# A minibinder at the surface of a ParB/Sulfiredoxin domain

The target, a ParB/Sulfiredoxin domain-containing protein: MGKTYSVDALLDLTRNTPVVDFDLKRVTWMIDDDYDVKRMRAADISVPIIVTQLPTGEWVTLDGYHRVIKAAWQEKRKTIPAKIVTPQMLKTL

The starting design, an 86-residue minibinder: MTEEEKRKIAREAFKEVAKANKQEFVLSNPIMERIIKSVIELGKGAKNKEEFRKVAIEAAKEFLVVVIFIYRDKNDDGYEYKSKSN

In silico complex, binder last:
């Protein structure tokens, strides 16, 4: 795969994006109940997740799926640090 | 155009774009129905079938990136993985 779609590219794109407290309820709809428990337990919920909003209004994680599960279900948090990207920003990749 | 015609065109556009980029694995992602709705929304102003198809192809290119990241984040190569040698 010749790619510009690595996580490193996403981190570089968002290096100057501000971190906000993000409501976990906006993205918990994405969680399947057969998630990888080992990855969830290893997740570092202090690392900002990266999210975008679909034109139809739904929020999705681009990076941080297992951090969301850990924060919401194991640690019972209401928020998680996040960087918000737009579809327009993603077009530059 | 009917809603079913729009869905068919949007799915075909996404399939074409995914195949052209060797990313067919994304087509089975459960999020795809929401992505198809987003493609239809972006093409809402199209005046005819051909114009809608062109908008759908461009939207599919945009959202292919989104679906790729969703898939990788969830399934196999989140940031903590090092590159796999096979």
């Amino acid at each position: 795969m010749g790619k510009t779609y690595s996580v490193d590219a996403l981190l570089d794109l968002t290096r100057n994006t501000p971190v906000v407290d993000f409501d976990l309820k906006r993205v918990t709809w994405m969680i399947d109940d057969d998630y990888d428990v080992k990855r969830m337990r290893a997740a570092d919920i202090s690392v900002p997740i990266i999210v975008t909003q679909l034109p139809t209004g739904e929020w999705v994680t681009l990076d941080g799926y297992h951090r969301v599960i850990k924060a919401a279900w194991q640690e019972k948090r209401k928020t998680i640090p996040a960087k918000i990207v737009t579809p327009q920003m993603l077009k530059t990749l | 155009m009917t809603e079913e015609e729009k869905r068919k065109i949007a799915r075909e556009a996404f399939k074409e774009v995914a195949k052209a980029n060797k990313q067919e694995f994304v087509l089975s992602n459960p999020i795809m129905e929401r992505i198809i709705k987003s493609v239809i929304e972006l093409g809402k102003g199209a005046k005819n079938k051909e114009e809608f198809r062109k908008v759908a192809i461009e939207a599919a290119k945009e959202f292919l990136v989104v679906v790729i990241f969703i898939y990788r984040d969830k399934n196999d190569d989140g940031y903590e993985y090092k590159s796999k040698s096979n």

The site combines a largely hydrophobic surface (target Y5, L10, W29, M30, L54, P55, V60 and L62) with a more polar stretch from T61 to Y65. The binder's helix 2 lies against target W29 and residues 54 to 58, while its helix 3 spans the region from target K91 past Y5 to Y65.

Every structure and binding change described here is a model's prediction for that variant, and none is measured. Substitutions are always in the binder, and each variant is made from, and compared with, the working design, meaning the best so far.

## The stretch from target T61 to Y65

The first variant is Q23V/D73H/K74H. Binder Q23, in a loop, rests against target M1. On helix 3, D73 lies along target L62 to Y65 and hydrogen-bonds to T61 and the backbone of G64 and Y65, while binder K74 touches target Y65 and forms a salt bridge with D32. The variant is expected to be a much weaker binder. V23 has no steady partner, H73 trades the aspartate's hydrogen bonds for one to the target L62 backbone, and H74 bonds to target Y65 but loses the salt bridge. The disrupted network at 73 is a plausible cause, though it is not isolated here.

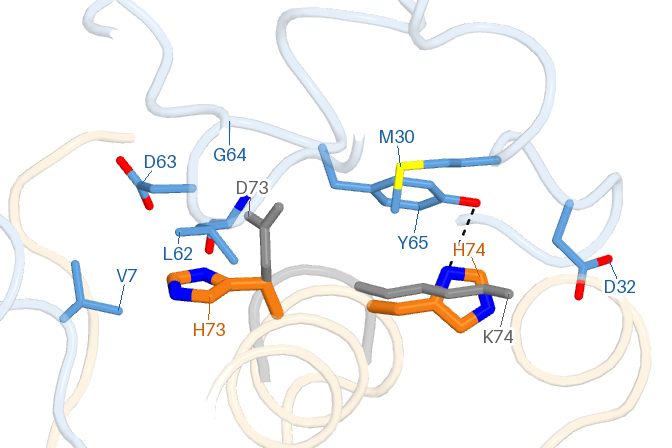
D73H and K74H near target D32 and L62 to Y65, with old side chains gray, new ones orange and target residues blue. Throughout, dashed lines are the polar contacts of just the one model drawn; the text goes by what most predictions agree on, which may be fewer bonds.

R34E/E62G/D73P alters D73 along with two salt bridges, from binder R34 to target E58 and from binder E62 to target K91. The combination is predicted to be very damaging. The binder shifts, E34 puts a like charge beside target E58, G62 loses its partner, and P73 only grazes target R39. Glycine and proline also tend to unsettle helices, so any of the three could contribute.

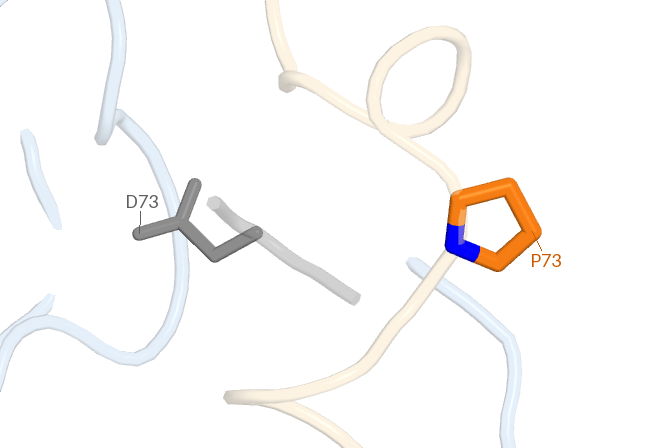
D73P, with the old binder laid onto the new pose and no target residue close enough to draw.

D73E alone lengthens the side chain that bonds to target T61, G64 and Y65, keeping its charge. This is predicted to destabilize the complex severely. E73 retains the backbone hydrogen bonds and still sits near the negative target D63, but loses T61 and L62. A new salt bridge from binder D77 to target R39 does not compensate. The site appears to suit the shorter reach of aspartate.

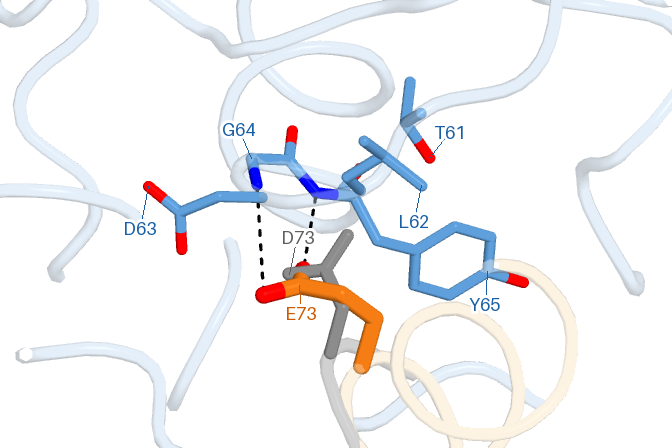
D73E beside target T61 to Y65.

## Helix 2 at target W29

R34A removes a side chain that lies against target W29 and pairs with target E58. The substitution is predicted to be advantageous, and it joins the working design. A34 still touches W29, and binder P30 now does too. Binder I31 gains contact with target M30, and binder K74 bonds to that residue's backbone. A small, helix-favoring side chain probably lets helix 2 settle more snugly, outweighing an exposed salt bridge.

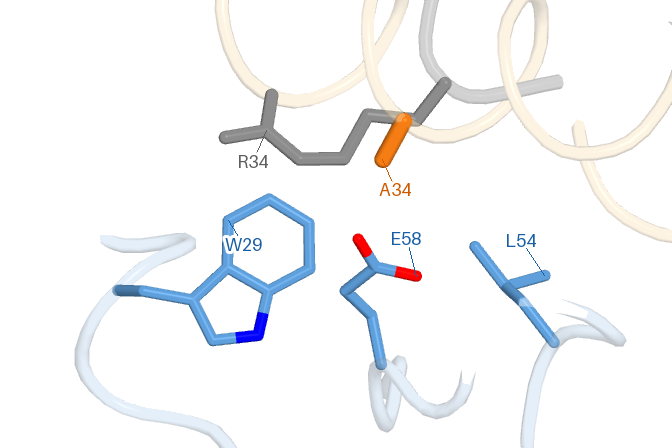
R34A with target W29, L54 and E58.

## The binder's C-terminal end and the target P55 loop

N86H changes the binder's last residue, which has no steady contact with the target. It is predicted to be tolerated, without any gain, and is not kept. H86 only brushes target L11, as might be expected of a mobile chain end.

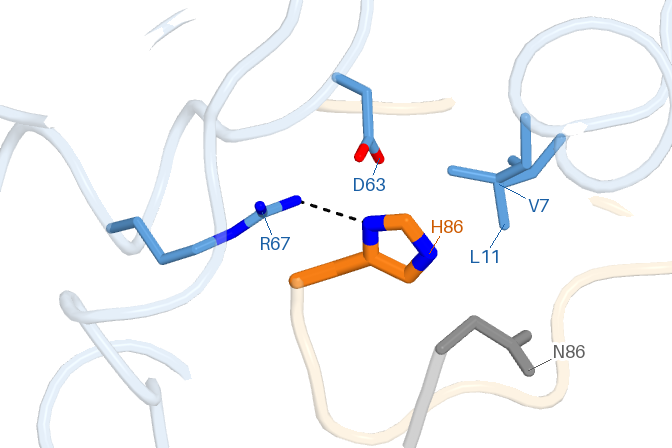
N86H near target V7, L11, D63 and R67, with the old binder laid onto the new pose.

S83R replaces a serine on helix 4 that also lacks a steady partner. Predicted binding is about the same, so the working design stands. R83 does form a salt bridge with target D8, but a peripheral ion pair competes with water and may be worth little.

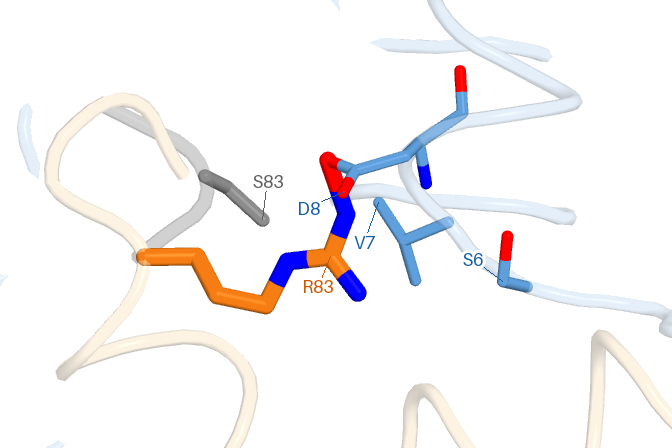
S83R near target S6, V7 and D8, with the old binder laid onto the new pose.

In L42M/D73Y/N86Q, the residues replaced are a helix 2 leucine against target P55, the aspartate bonded to target T61, G64 and Y65, and the free terminus. A far weaker binder is expected. Neither M42 nor Q86 holds a steady contact, and Y73 merely lies against target Y65. The ring probably cannot reproduce the aspartate's hydrogen bonds, although losing the P55 contact may add to the cost.

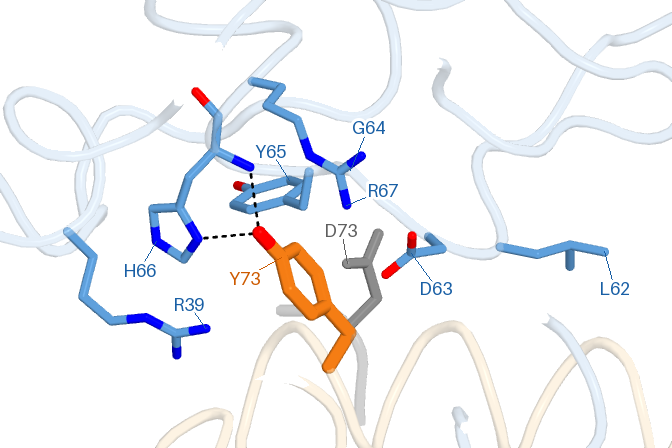
D73Y among target R39 and L62 to R67.

E41Q neutralizes a helix 2 residue that touches target T56. The model predicts essentially no change, and the substitution is left behind. Q41 keeps that contact and adds a hydrogen bond to the target P55 backbone, suggesting that neither the charge nor the extra bond matters much here.

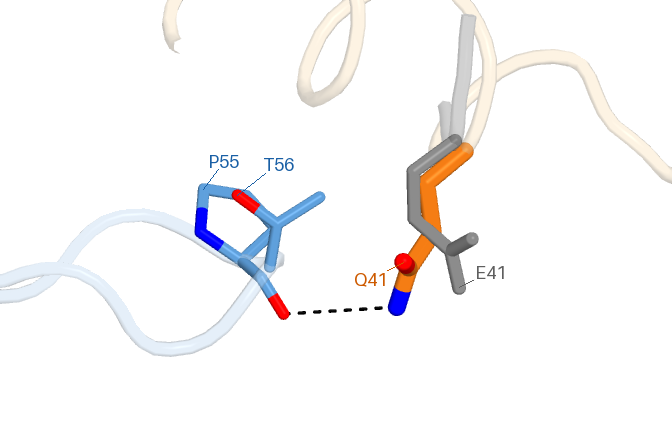
E41Q beside target P55 and T56.

## Helix 3 near target M30 and Y65

K74Q replaces the lysine that touches target Y65, bonds to the M30 backbone and pairs with D32. It is predicted to stabilize the complex and is carried forward alongside R34A. Q74 keeps only the Y65 contact, and binder P30 loses touch with target W29. The contacts do not explain the gain, though a neutral side chain may be easier to shield from water here.

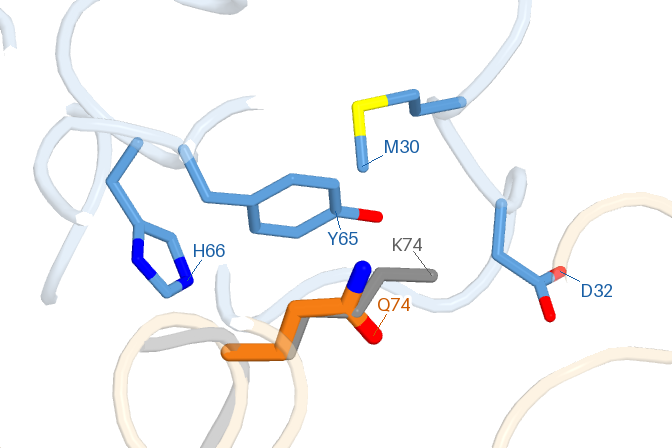
K74Q with target M30, D32, Y65 and H66.

I70S puts a small polar residue in place of an isoleucine nestled against target M30 and V60. The predicted damage is large. S70 scarcely reaches either residue, and new contacts from binder I31, V65 and V66 do not make up for it. Serine probably leaves this hydrophobic patch poorly filled.

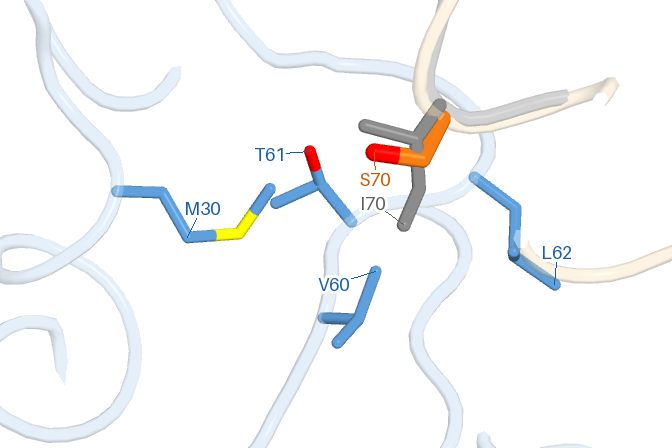
I70S facing target M30, V60, T61 and L62.

Q74N/Y81Q/K82Q shortens the glutamine against target Y65 and replaces helix 4 residues that lightly touch the target, Y81 at V7 and K82 at D8 and L11. This variant is expected to be a weaker binder. N74 still meets Y65, but the new glutamines have no steady contacts, and binder F63 leaves target L54. Several small losses may be adding up.

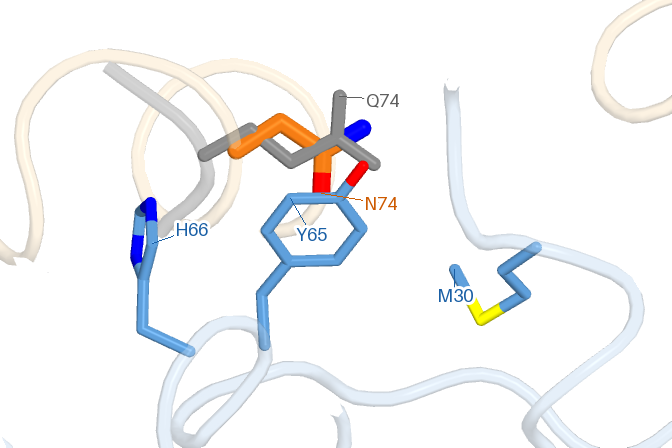
Q74N with target M30, Y65 and H66.

## The hydrophobic face and its rim

I31S/V66W/F69S changes three nonpolar residues. Binder I31 covers target W29 and M30, binder V66 grazes target T52, V60, L62 and L90, and binder F69 sits among target Y5, S6, L10, L62 and L93. The complex is predicted to be strongly destabilized. W66 reaches target T52 to L54, P87 and L90, but S31 hardly touches its partners, and S69 retains only target Y5, now with a hydrogen bond, and L62. Lost hydrophobic packing is a likely cause, though the bulky tryptophan could also be responsible.

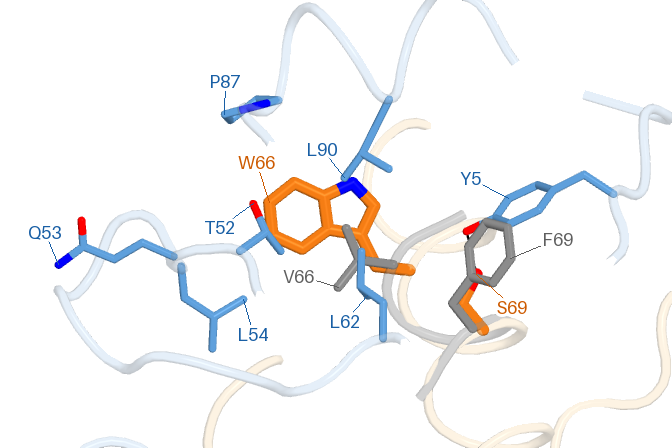
F69S and V66W among target Y5, T52 to L54, L62, P87 and L90.

Next comes S38R/E62V/S85A. Binder S38 lies against target P55 and hydrogen-bonds to T56, binder E62 touches target K91, and binder S85 has no steady partner. Together the substitutions are predicted to be highly damaging. The model cannot place this binder with confidence, so no new contacts can be read. Arginine may be too large for the serine's spot, but that remains a guess.

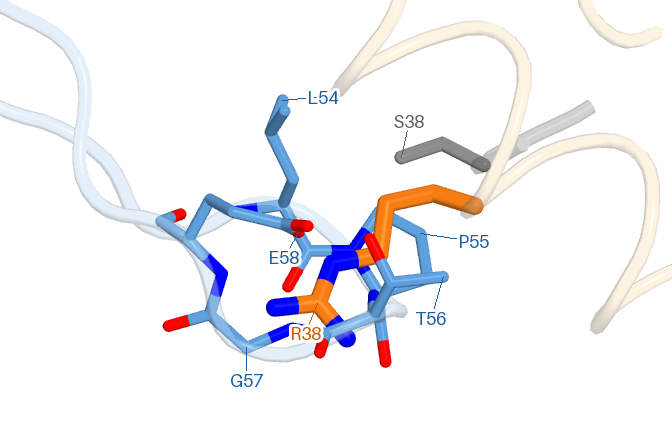
S38R near target L54 to E58, with the variant laid onto the earlier design's pose.

I70F offers target M30 and V60 an aromatic ring in place of isoleucine. The expected result is a weaker binder. F70 keeps both contacts and extends to target Y65, while binder D73 loses its hydrogen bond to target T61. Taken with I70S, this suggests that the position needs a hydrophobic side chain small enough to leave its neighbor undisturbed.

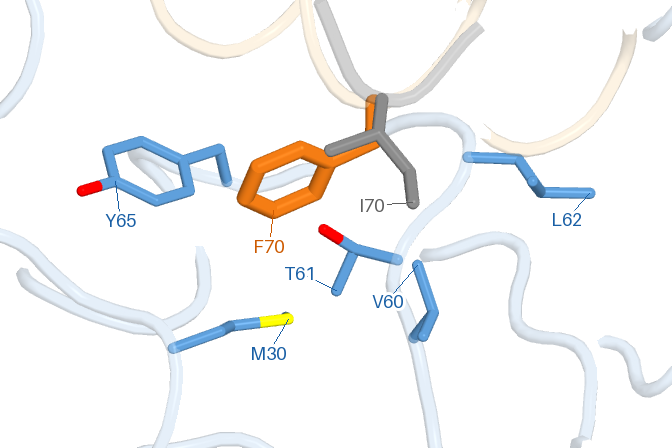
I70F with target M30, V60 to L62 and Y65.

## Contacts with target R39, P55 and Y65

D73N/D77E/K84Y converts the aspartate bonded to target T61, G64 and Y65 into its amide. It also changes binder D77, which skims target R39, and K84, which has no steady contact. The variant is predicted to destabilize the complex. N73 keeps the backbone hydrogen bonds and removes the like charge beside target D63, yet loses T61. E77 and Y84 engage no more than their predecessors, which points to position 73 without proving it.

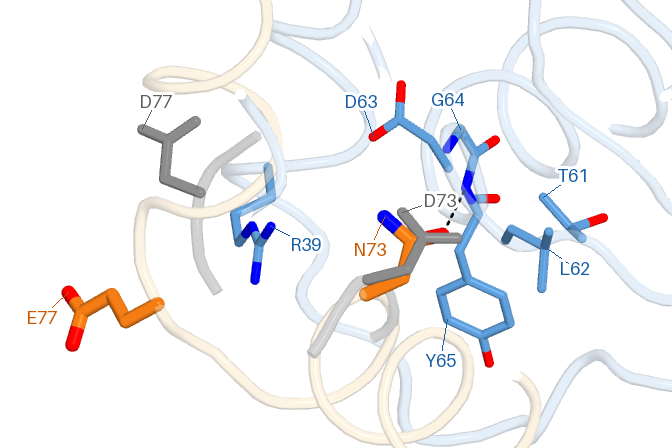
D73N and D77E near target R39 and T61 to Y65.

D76T changes a loop residue whose backbone hydrogen-bonds to target R39. It is predicted to be tolerated but no better, and is not adopted. T76 rests against R39 instead, apparently an even exchange.

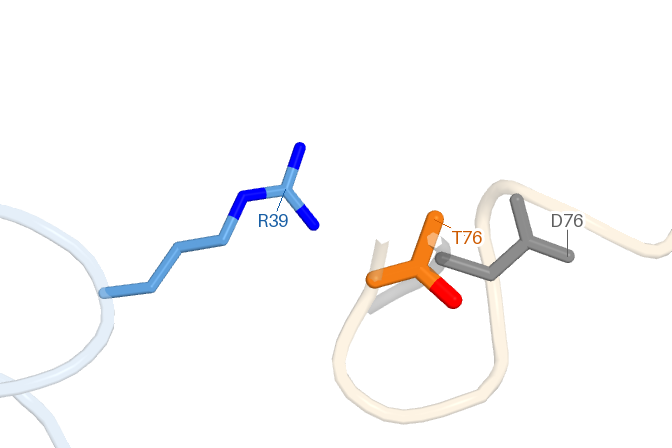
D76T beside target R39.

Q23Y/F63L/N86Q replaces a loop glutamine that now touches target Y5, a helix 3 phenylalanine against target L54 and P55, and the free terminal asparagine. This is expected to be a stronger binder, and all three substitutions enter the working design. Y23 and Q86 have no steady contacts, and L63 keeps only P55. Binder P30 regains target W29, while binder I35 leaves target L54. The helices may seat slightly differently, but the contacts give no clear explanation and no single substitution can take the credit.

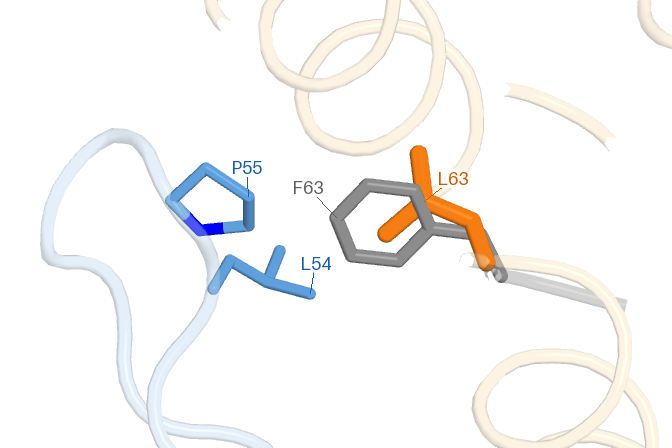
F63L with target L54 and P55.

D73S/Q74M/N75D changes the end of helix 3. Binder D73 holds its network with target T61 to Y65, Q74 touches target Y65, and the backbones of Q74 and N75 bond to target R39. The set is predicted to be damaging and is not kept. The binder shifts, S73 retains only the bonds to the target G64 and Y65 backbone, and M74 keeps Y65 but loses R39, which D75 still holds. The lost T61 bond may again matter, though the other changes cloud the comparison.

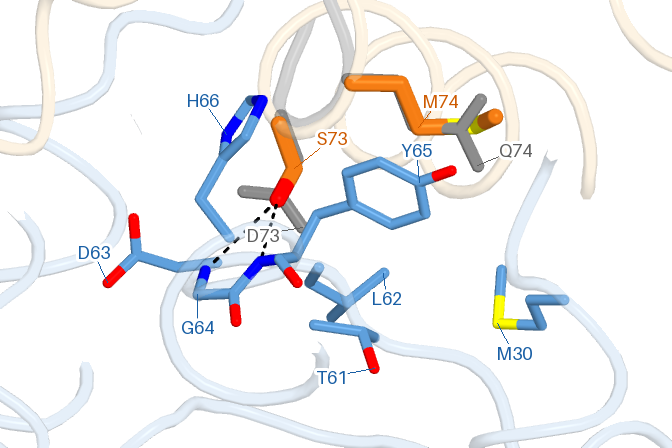
D73S and Q74M near target M30 and T61 to H66.

## The whole interface

The best design carries Q23Y/R34A/F63L/K74Q/N86Q. It is expected to be a much stronger binder than the starting design, and its interface is predicted with confidence.

Its sequence: MTEEEKRKIAREAFKEVAKANKYEFVLSNPIMEAIIKSVIELGKGAKNKEEFRKVAIEAAKELLVVVIFIYRDQNDDGYEYKSKSQ

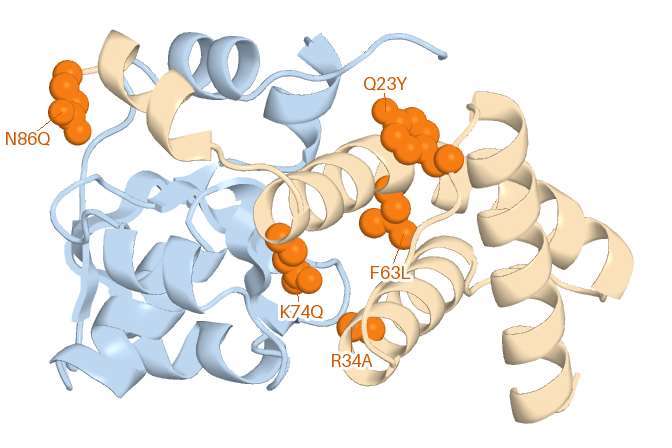
The final complex, with the target pale blue, the binder pale orange and side chains that differ from the start as orange spheres.

The predictions favor aspartate at binder position 73, bonded to target T61 and the backbone of G64 and Y65. Every variant that replaces it fares worse and lacks the T61 bond, although only glutamate is tested alone. Position 70 favors a medium-sized hydrophobic residue against target M30 and V60, with isoleucine ahead of both serine and phenylalanine. Binder I31 and F69 supply further nonpolar packing, and S38, L42 and L63 meet the target P55 loop, but these positions are changed only in combinations.

Around this core, the predictions prefer alanine to arginine at 34, beside target W29, and glutamine to lysine at 74, beside target Y65, even though each gives up a salt bridge. Single substitutions at 41, 76, 83 and 86 bring no predicted gain. What the predictions argue against is lengthening the side chain at 73, underfilling or crowding position 70, and counting on extra peripheral contacts to repay a loss in the core.